# Antibody Fv design against the Fe-S cluster assembly iron-binding protein IscA

Target, IscA from Bacillota: MIVITEKAINFLNKKGRREVIIEYPEYRASCECAFVQVPEIFAKKPKTEENYCKTVVDGVEVFLSKQVALPAENDVTIDLDSFLGIKSLTVSGFKSED

Starting Fv: VH: QVQLVQSGAEVKKPGSSVKVSCKASGGSYGITIRSWVRQAPGQGLEWMGWIIPRTGTTNYAQKFQGRVIITADESSNTAYMELNSLKSEDTAVYYCAKYTRVPVVIDGRFTYEMTAIWGQGTMVTVSS VL: DIVLTQTPLSLPVSLGDQASISCRSSQSILDDDGDNELHWYLQKPGQSPKLLIYKASNRASGVPDRFSGSGSGTDFTLKISRVEAEDLGVYFCSQTDSKAVLTFGAGTKLELK

Predicted structure:
């Protein structure tokens, strides 16, 4: 259901992190675009766990927001992206319903 | 449909400063970087620095460290580049670029692509 | 300091020719995560640069499939399978290192014979 690439695991290990949050960002609505609502991933621990479902994938604690639905037909992939030399986690495979 | 519009051409004296603006006309959400690159007449491209508007984090080319200040105003969707202590060799076209990791839909699923858009350029002439 | 050396500096062609442009880095830009942050741009006369290829081999949106990028480490190549008039201009490679410092090659001018 959720898979994590070796790149992403290595990145978290280098940062001394074992926790990630997958959720819809709360402050995205300030732009004028007809934007796509996409869950984002953050390498941090939640302040409280009550709004999340916790699972462990390859030694990483994944806190999935209860508002985020996993697709039934495919895996969601946690990967590492290099964006102009800046490394950050990505999450992909969520369904486009709109 | 995002466009970058830069402020107009400027003529400056040596020792003065210039501040070039770069306004993005469309929505700008997700991970973005605003970068500044210059091109002297008949020359190649020279990176000056970038800013991550969301955090204010900057990175400058060593050549410009101490002379360049890059800022961003998220409310106006505008990035700025200020170059101080101008010399004649600073005569160039100054470009802003906006790089975005954008979500795209492929086969009904969200994934990501990198996009880059560049402003039209701003000519800065430094002469006495 | 990573130096990108482009060859040739000028590439005269006839329309319909294949074209190949090289970008060689002074040291490997393949990072520990297997990324080559090597990008290709085209600057047409009187215009701003436009991204063609990012991360060595990925075509940017709207870029025709006659453009392809390849390479890893120190040696990178941009190929154009059939040159069209709209492809004329100066091609730049660029790289971004692990500290997010960017450099550009000197450019390759693609021009008619």
């Amino acid at each position: 259901m959720i898979v994590i690439t070796e790149k992403a695991i290595n990145f978290l290990n280098k940062k001394g992190r074992r926790e990630v949050i997958i959720e819809y960002p709360e402050y995205r609505a300030s732009c004028e675009c007809a934007f796509v609502q996409v869950p984002e991933i953050f390498a941090k621990k939640p302040k409280t766990e009550e709004n999340y479902c916790k699972t462990v994938v390859d030694g990483v604690e994944v806190f999935l927001s209860k508002q985020v639905a996993l697709p039934a037909e495919n895996d969601v992939t946690i990967d590492l992206d290099s964006f102009l030399g800046i490394k950050s986690l990505t999450v992909s495979g969520f369904k486009s319903e709109d | 449909q995002v466009q970058l519009v830069q402020s107009g051409a400027e003529v400056k004296k040596p020792g003065s400063s210039v501040k070039v603006s770069c306004k993005a006309s469309g929505g700008s959400y997700g991970i973005t970087i605003r970068s500044w690159v210059r091109q002297a007449p008949g020359q190649g491209l020279e990176w000056m620095g970038w800013i991550i508007p969301r955090t204010g984090t900057t990175n400058y080319a060593q050549k410009f460290q101490g002379r360049v200040i890059i800022t961003a105003d998220e409310s106006s969707n505008t990035a700025y580049m200020e170059l101080n202590s101008l010399k004649s060799e600073d005569t160039a076209v100054y470009y802003c670029a906006k790089y975005t990791r954008v979500p795209v839909v492929i086969d009904g699923r969200f994934t990501y692509e990198m996009t880059a858009i560049w402003g039209q350029g701003t000519m800065v002439t430094v002469s006495s | 300091d990573i130096v990108l050396t482009q060859t040739p500096l000028s590439l005269p062609v006839s329309l319909g020719d294949q074209a190949s442009i090289s970008c060689r880095s002074s040291q490997s830009i393949l990072d520990d995560d297997g990324d080559n942050e090597l990008h290709w741009y085209l600057q047409k006369p009187g215009q701003s640069p436009k991204l063609l290829i990012y991360k060595a081999s990925n075509r940017a949106s709207g870029v025709p499939d006659r453009f392809s990028g390849s390479g890893s480490g120190t040696d990178f190549t941009l190929k154009i399978s059939r040159v069209e008039a709209e492809d004329l201009g100066v091609y730049f490679c660029s790289q971004t290192d692990s500290k997010a410092v960017l450099t550009f090659g000197a450019g390759t001018k693609l021009e008619l014979k």

Nothing was tested at the bench, so all structures and effects on binding are computed predictions. Binder residues are marked HC (heavy chain) or LC (light chain), unmarked residues are the target's, and numbering is sequential along each chain.

## Round 1: LC D35N + LC T96V

LC D35, in CDR-L1, formed salt bridges with K7 and K87 and lay against S82. LC T96, in CDR-L3, touched L84. Adding these edits was predicted to make binding no different, and the starting design remained the parent sequence.

The asparagine kept only S82, and the valine still met L84. Neutralizing LC D35 may have cost little because neighboring aspartates also paired with K87.

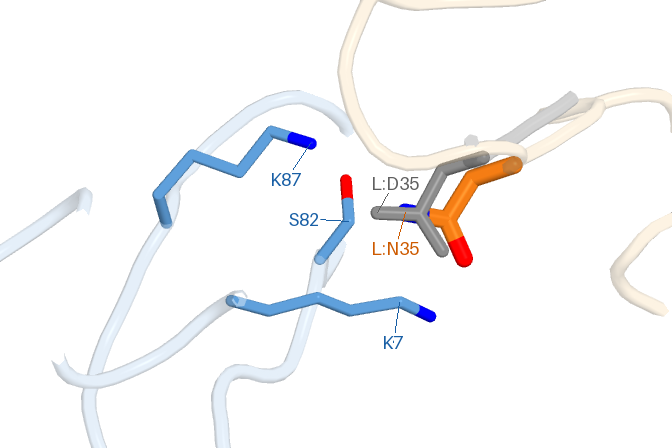
LC D35N near K7, S82 and K87, with the old side chain in gray, the new one in orange and target residues in blue. The close-ups each come from a single predicted structure, whose polar contacts are dashed; the text counts only contacts that most of the models share.

## Round 2: HC G108N + HC M114V

In CDR-H3, HC G108 shared a backbone hydrogen bond with S96, and HC M114 rested on F83. Against the parent sequence, the pair came out worse in predicted binding and was dropped.

Those contacts survived, but HC R109 lost its salt bridge to E73 and its packing with N74. Replacing the flexible glycine may have shifted the loop, or valine may have covered F83 less well.

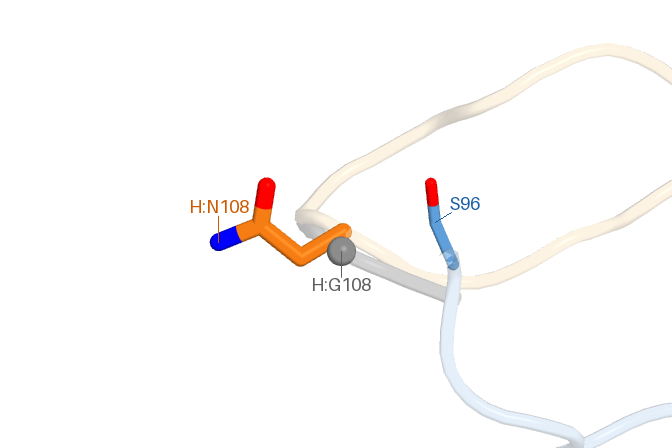
HC G108N beside S96.

## Round 3: HC R109K + LC T96E

HC R109 paired with E73, hydrogen-bonded to N74 and lay along G93 and the like-charged K95. LC T96 touched L84. According to the model, the edits decreased binding, so neither was kept.

The lysine reached only G93, while the glutamate placed a charge against nonpolar L84. Either could have been responsible.

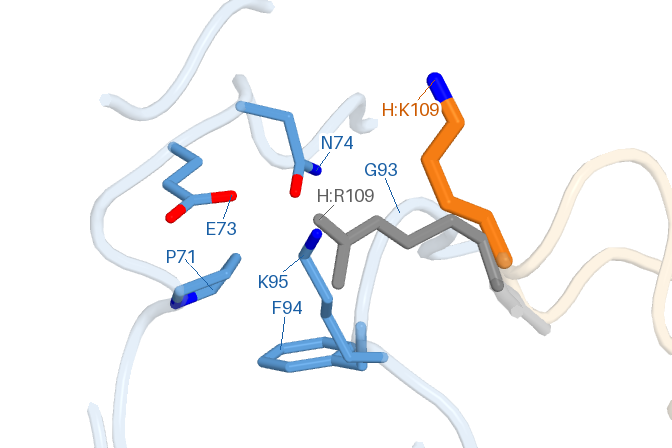
HC R109K near E73, N74, G93 and K95.

## Round 4: HC R101G + LC K55A

HC R101 (CDR-H3) and LC K55 (CDR-L2) each formed a salt bridge with D81. The arginine also touched F83 and T90 and hydrogen-bonded to S88, while the lysine bonded to the S82 backbone. This combination was expected to make binding much weaker and was discarded.

Neither small replacement held a steady contact with the target. Stripping D81 of its positive partners was a likely cause.

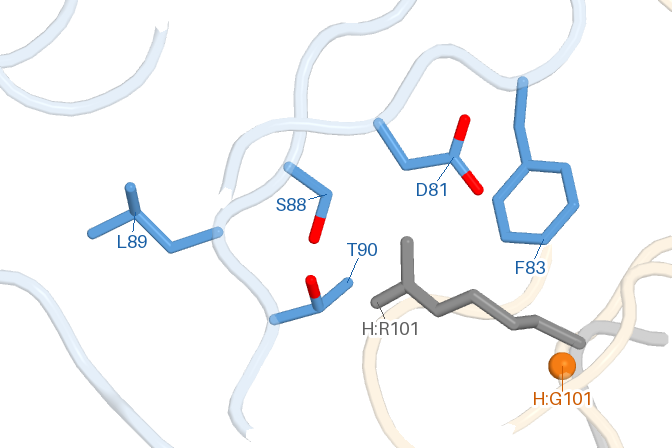
HC R101G near D81, F83, S88 and T90.

## Round 5: HC G27A + LC D35Y

HC G27, in CDR-H1, only grazed C31 and C33, and LC D35 paired with K7 and K87. Predicted binding was equivalent to that of the parent sequence, which stayed in place.

The alanine made no lasting contact. The tyrosine lay against K7, L80, D81 and S82 and bonded to the L80 backbone, apparently trading charge pairing for packing without net gain.

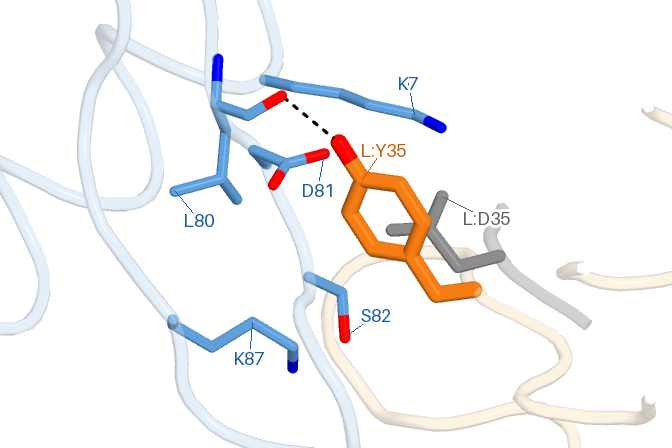
LC D35Y among K7, L80, D81, S82 and K87.

## Round 6: HC R101M + HC F110M

HC R101 bonded to D81 and S88. HC F110, in CDR-H3, covered V36, V38 and F94 through S96, with backbone hydrogen bonds to G93 and F94. In the model, the edits sharply decreased binding and were rejected.

HC M101 still touched D81 and F83 but offered no charge. HC M110 retained only V38, and HC G108 lost its bond to S96. The loop seemed to have lost polar anchors at separate sites together.

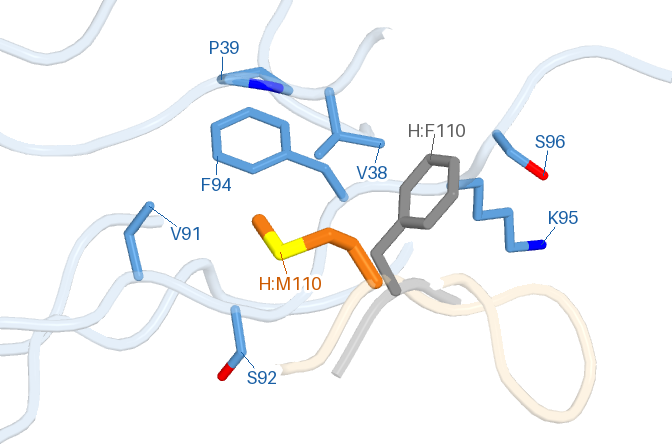
HC F110M near V38, F94, K95 and S96.

## Round 7: HC Y29P + LC D35N

HC Y29, in CDR-H1, leaned on Y27 and R28, and LC D35 paired with K7 and K87. The edits were expected to leave binding about as it was, and the parent sequence stood.

The proline touched F35 instead, and the asparagine again kept just S82. Neither original side chain appeared essential.

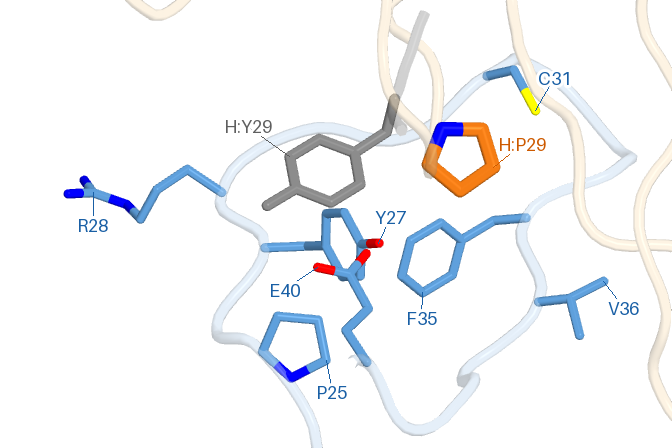
HC Y29P near Y27, R28 and F35.

## Round 8: HC P103A + HC M114W

In CDR-H3, HC P103 sat against V38 and HC M114 against F83. Compared with the parent sequence, the pair was better in predicted binding and became the new parent sequence.

The alanine kept V38. The tryptophan stayed on F83 and added a hydrogen bond to D81, as its ring NH allows. HC R101 and HC Y112 gained bonds to the backbones of L89 and P39, although HC I31, HC I33 and HC R101 came off F83. The tryptophan's fit or a loop freed from proline could have helped.

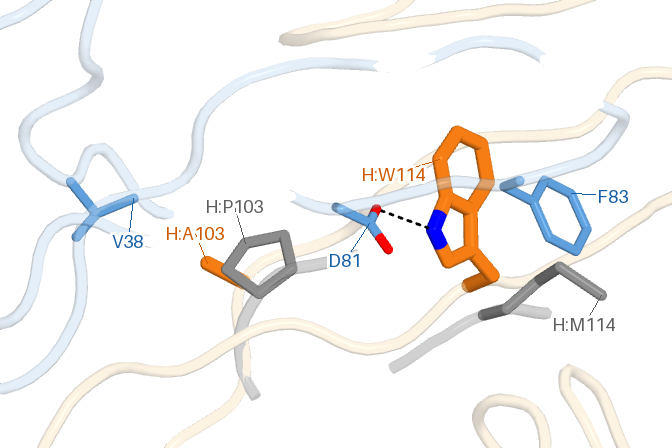
HC P103A + HC M114W with V38, D81 and F83.

## Round 9: HC R109Y + LC D35N

HC R109 paired with E73 and touched N74, G93 and K95, while LC D35 now paired only with K7. The model showed binding essentially unaffected, so the edits were not carried forward.

The tyrosine spread over N74, G93, F94 and K95, and the asparagine merely brushed S82. Broad packing apparently could stand in for the E73 salt bridge.

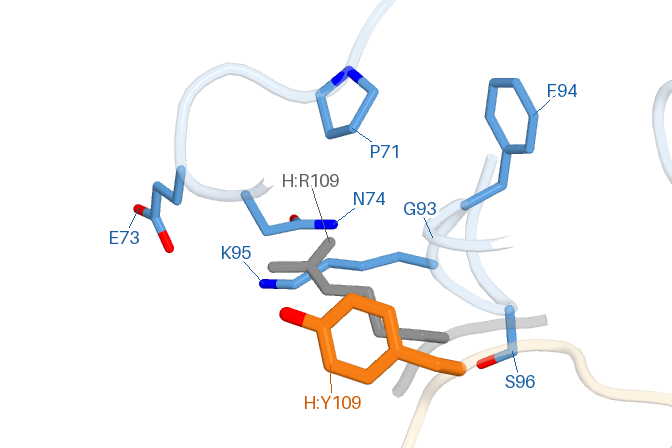
HC R109Y near E73, N74, G93, F94 and K95.

## Round 10: HC Y99F + LC L102F

HC Y99 (CDR-H3) lay against F83 and L84, and LC L102 (CDR-L3) against L84. Adding the phenylalanines was predicted to make no real difference to binding, and they were set aside.

Each kept its predecessor's contacts, suggesting that the tyrosine hydroxyl mattered little on this nonpolar patch.

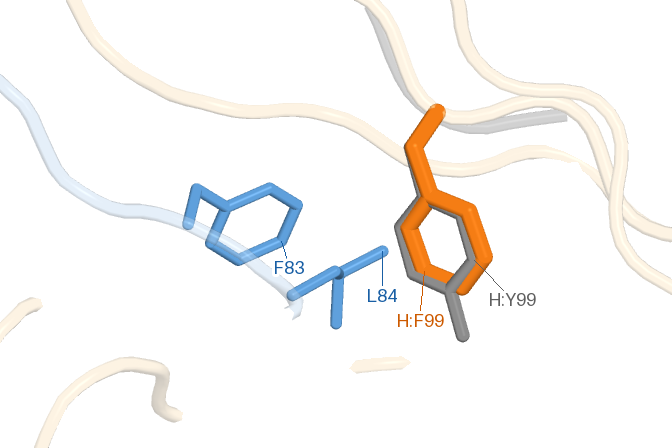
HC Y99F against F83 and L84.

## Round 11: HC I33G + HC Y99H

HC I33, in CDR-H1, contacted L84 and I86, next to HC Y99 on F83 and L84. Predicted binding was far worse than for the parent sequence, which was retained.

The glycine scarcely reached I86. The histidine kept F83 and L84, but with a smaller, more polar ring. Together they probably left this hydrophobic patch poorly covered.

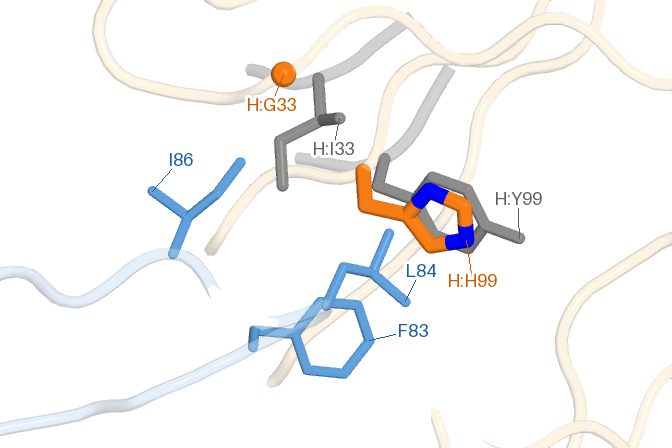
HC I33G + HC Y99H around F83, L84 and I86.

## Round 12: HC V105Y + HC F110S

HC V105, in CDR-H3, touched only S96. HC F110 covered V36, V38 and F94 through S96 and bonded backbone to backbone with G93 and F94. According to the model, the edits increased binding, and both entered the parent sequence.

The tyrosine took over V36 and K95 while keeping S96. The serine retained V38, F94 and the backbone pairing, and its hydroxyl also bonded to the G93 and F94 backbone. The edits may have been complementary, with one supplying the ring and the other a polar grip.

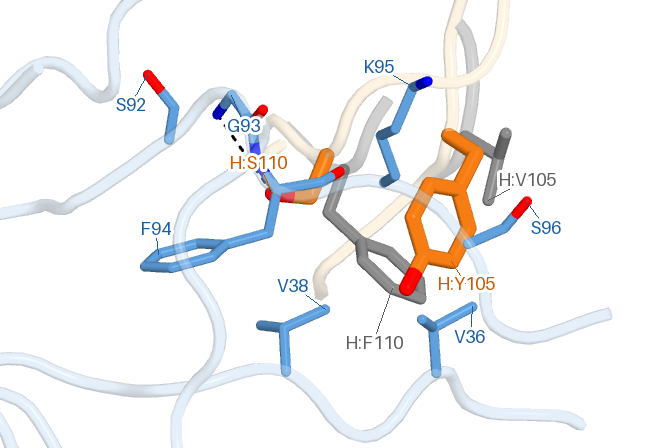
HC V105Y + HC F110S near V36, V38 and G93 through S96.

## Round 13: HC G26W + LC D33A

HC G26 (CDR-H1) was only just in contact with C31, and LC D33 (CDR-L1) touched K7 and paired with K87. Binding was expected to be no different with these edits, and neither was adopted.

The tryptophan settled against C31. The alanine touched L80 and bonded to K7 through its backbone. These contacts may have offset the lost salt bridge, and LC D31 still served K87.

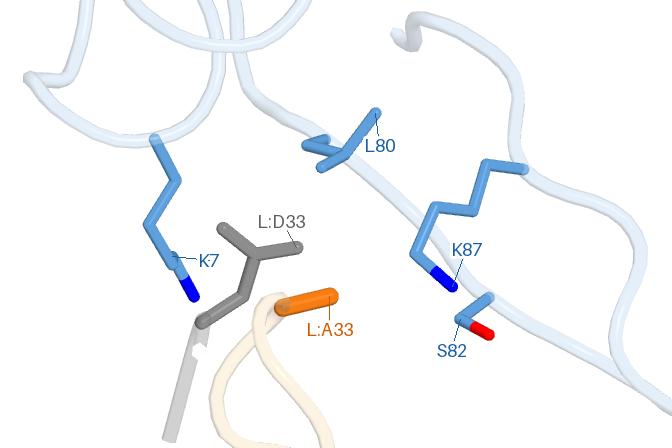
LC D33A near K7, L80 and K87.

## Round 14: HC R109P + LC L102Y

HC R109 now rested on N74 and G93, and LC L102 only skimmed L84. Set against the parent sequence, the pair was worse in modelled binding and was dropped.

The tyrosine reached L84, but the proline kept only G93. HC G108 lost its backbone bond to S96, and HC S110 left V38. Proline's constrained backbone may have distorted this stretch, though its effect was not isolated.

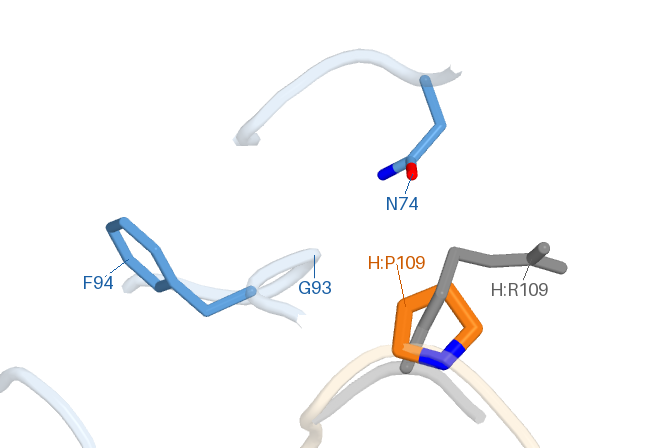
HC R109P near N74, G93 and F94.

## Round 15: HC S110F + HC W114M

These edits restored the starting residues where HC S110 bonded to G93 and F94 and where HC W114 engaged D81 and F83. The model indicated a large decrease in binding, and the parent sequence was unchanged.

The phenylalanine regained its broad packing but made no hydrogen bonds to G93 or F94, and HC G108 lost its bond to S96. The methionine touched F83 and L84 without bonding to D81. Extra packing apparently could not replace the hydrogen bonds, and HC A103 and HC Y105 were not enough to preserve the predicted gains.

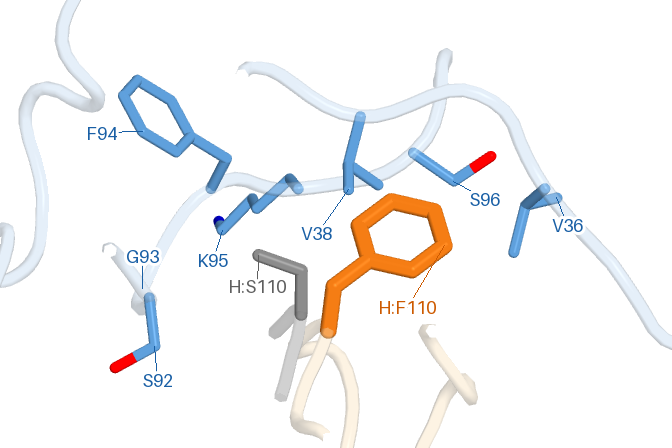
HC S110F near V36, V38 and G93 through S96.

## Round 16: HC Y105W + HC W114F

HC Y105 lay on V36, K95 and S96, while HC W114 touched F83 and bonded to D81. Swapping the rings was predicted to leave binding about the same, so the swap was not kept.

HC W105 extended to V38, P39 and F94 and bonded to the Q37 backbone. HC F114 kept F83 but lost D81. Either both positions tolerated other aromatics, or a gain at one balanced a loss at the other.

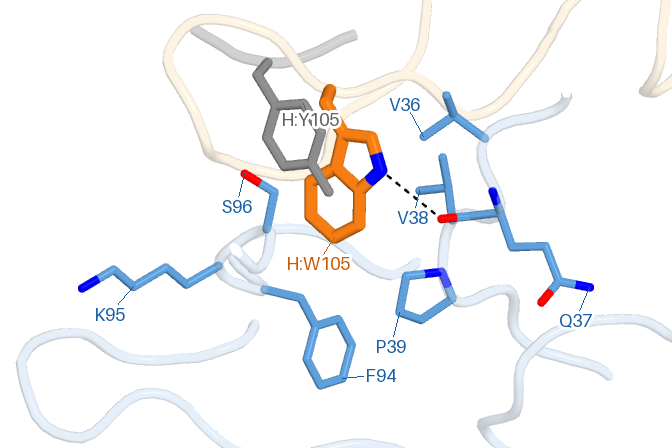
HC Y105W among V36 through P39 and F94 through S96.

## Round 17: HC S110G + LC D31N

HC S110 touched V38 and F94 and used its hydroxyl on the G93 and F94 backbone. LC D31, in CDR-L1, paired with K87. Relative to the parent sequence, predicted binding was worse, and the edits were discarded.

The glycine preserved the backbone pairing but none of the side-chain contacts, and the asparagine lost K87. Either loss could explain the decline.

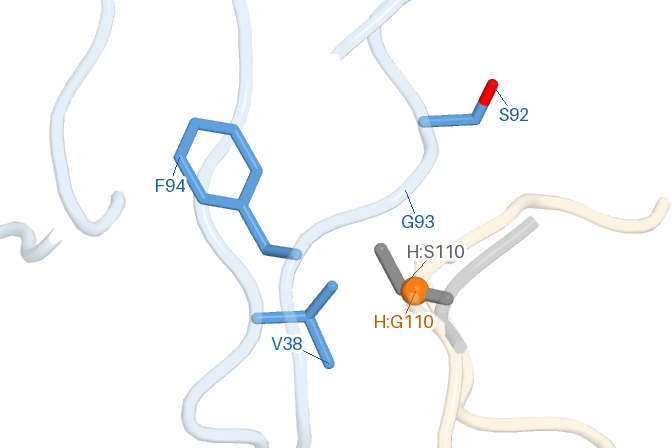
HC S110G near V38, G93 and F94.

## Round 18: HC R101K + HC S110L

HC R101 paired with D81, bonded to S88 and the L89 backbone, and touched T90. HC S110 bonded to G93 and F94. According to the model, the edits decreased binding, and they were not retained.

The lysine kept everything but L89. The leucine kept the packing and backbone pairing but had no hydroxyl. Each gave up side-chain hydrogen bonding to the target's backbone, a plausible reason for the drop.

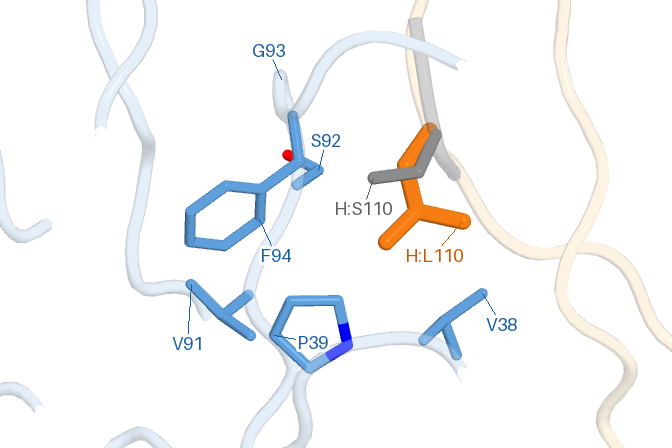
HC S110L near V38, G93 and F94.

## Final design: HC P103A + HC V105Y + HC F110S + HC M114W

The best design came from round 12 and differed from the start only in CDR-H3. It was predicted to bind far better than the starting Fv, with a confidently modelled interface.

Final Fv: VH: QVQLVQSGAEVKKPGSSVKVSCKASGGSYGITIRSWVRQAPGQGLEWMGWIIPRTGTTNYAQKFQGRVIITADESSNTAYMELNSLKSEDTAVYYCAKYTRVAVYIDGRSTYEWTAIWGQGTMVTVSS VL: DIVLTQTPLSLPVSLGDQASISCRSSQSILDDDGDNELHWYLQKPGQSPKLLIYKASNRASGVPDRFSGSGSGTDFTLKISRVEAEDLGVYFCSQTDSKAVLTFGAGTKLELK

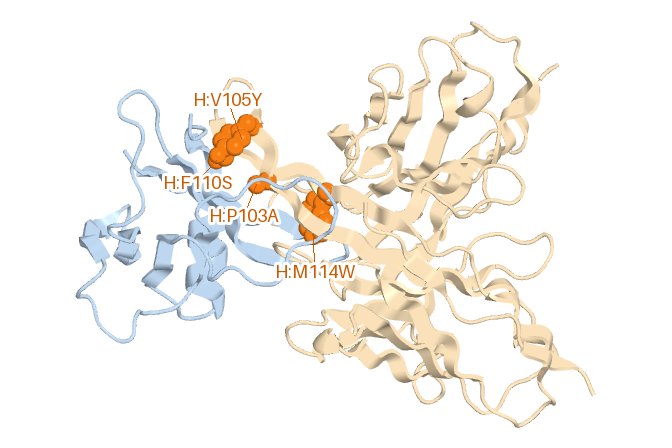
The final complex, with the target in pale blue, the binder in pale orange and the changed side chains as orange spheres.

## What the predictions favored against IscA

Around D81 through I86, the predictions favored positive charge beside hydrophobic cover. HC R101 and LC K55 paired with D81, and arginine also reached S88 and L89. F83, L84 and I86 suited aromatics at HC 99 and HC 114 and the nonpolar HC I33, while LC E37 bonded to the backbone from F83 to G85.

Along G93 through S96, they favored backbone pairing through HC G108 and HC S110, a small hydroxyl side chain at HC 110, and a large aromatic at HC 105 to cover V36 and K95. HC 26, HC 27, HC 29, LC 33 and LC 35 tolerated change without predicted benefit.

Designs fared worse in the model when they replaced HC R101 or HC S110, thinned the cover on L84 and I86, or put proline at HC 109. Every edit was tried as part of a pair, so these preferences for individual positions remained inferences.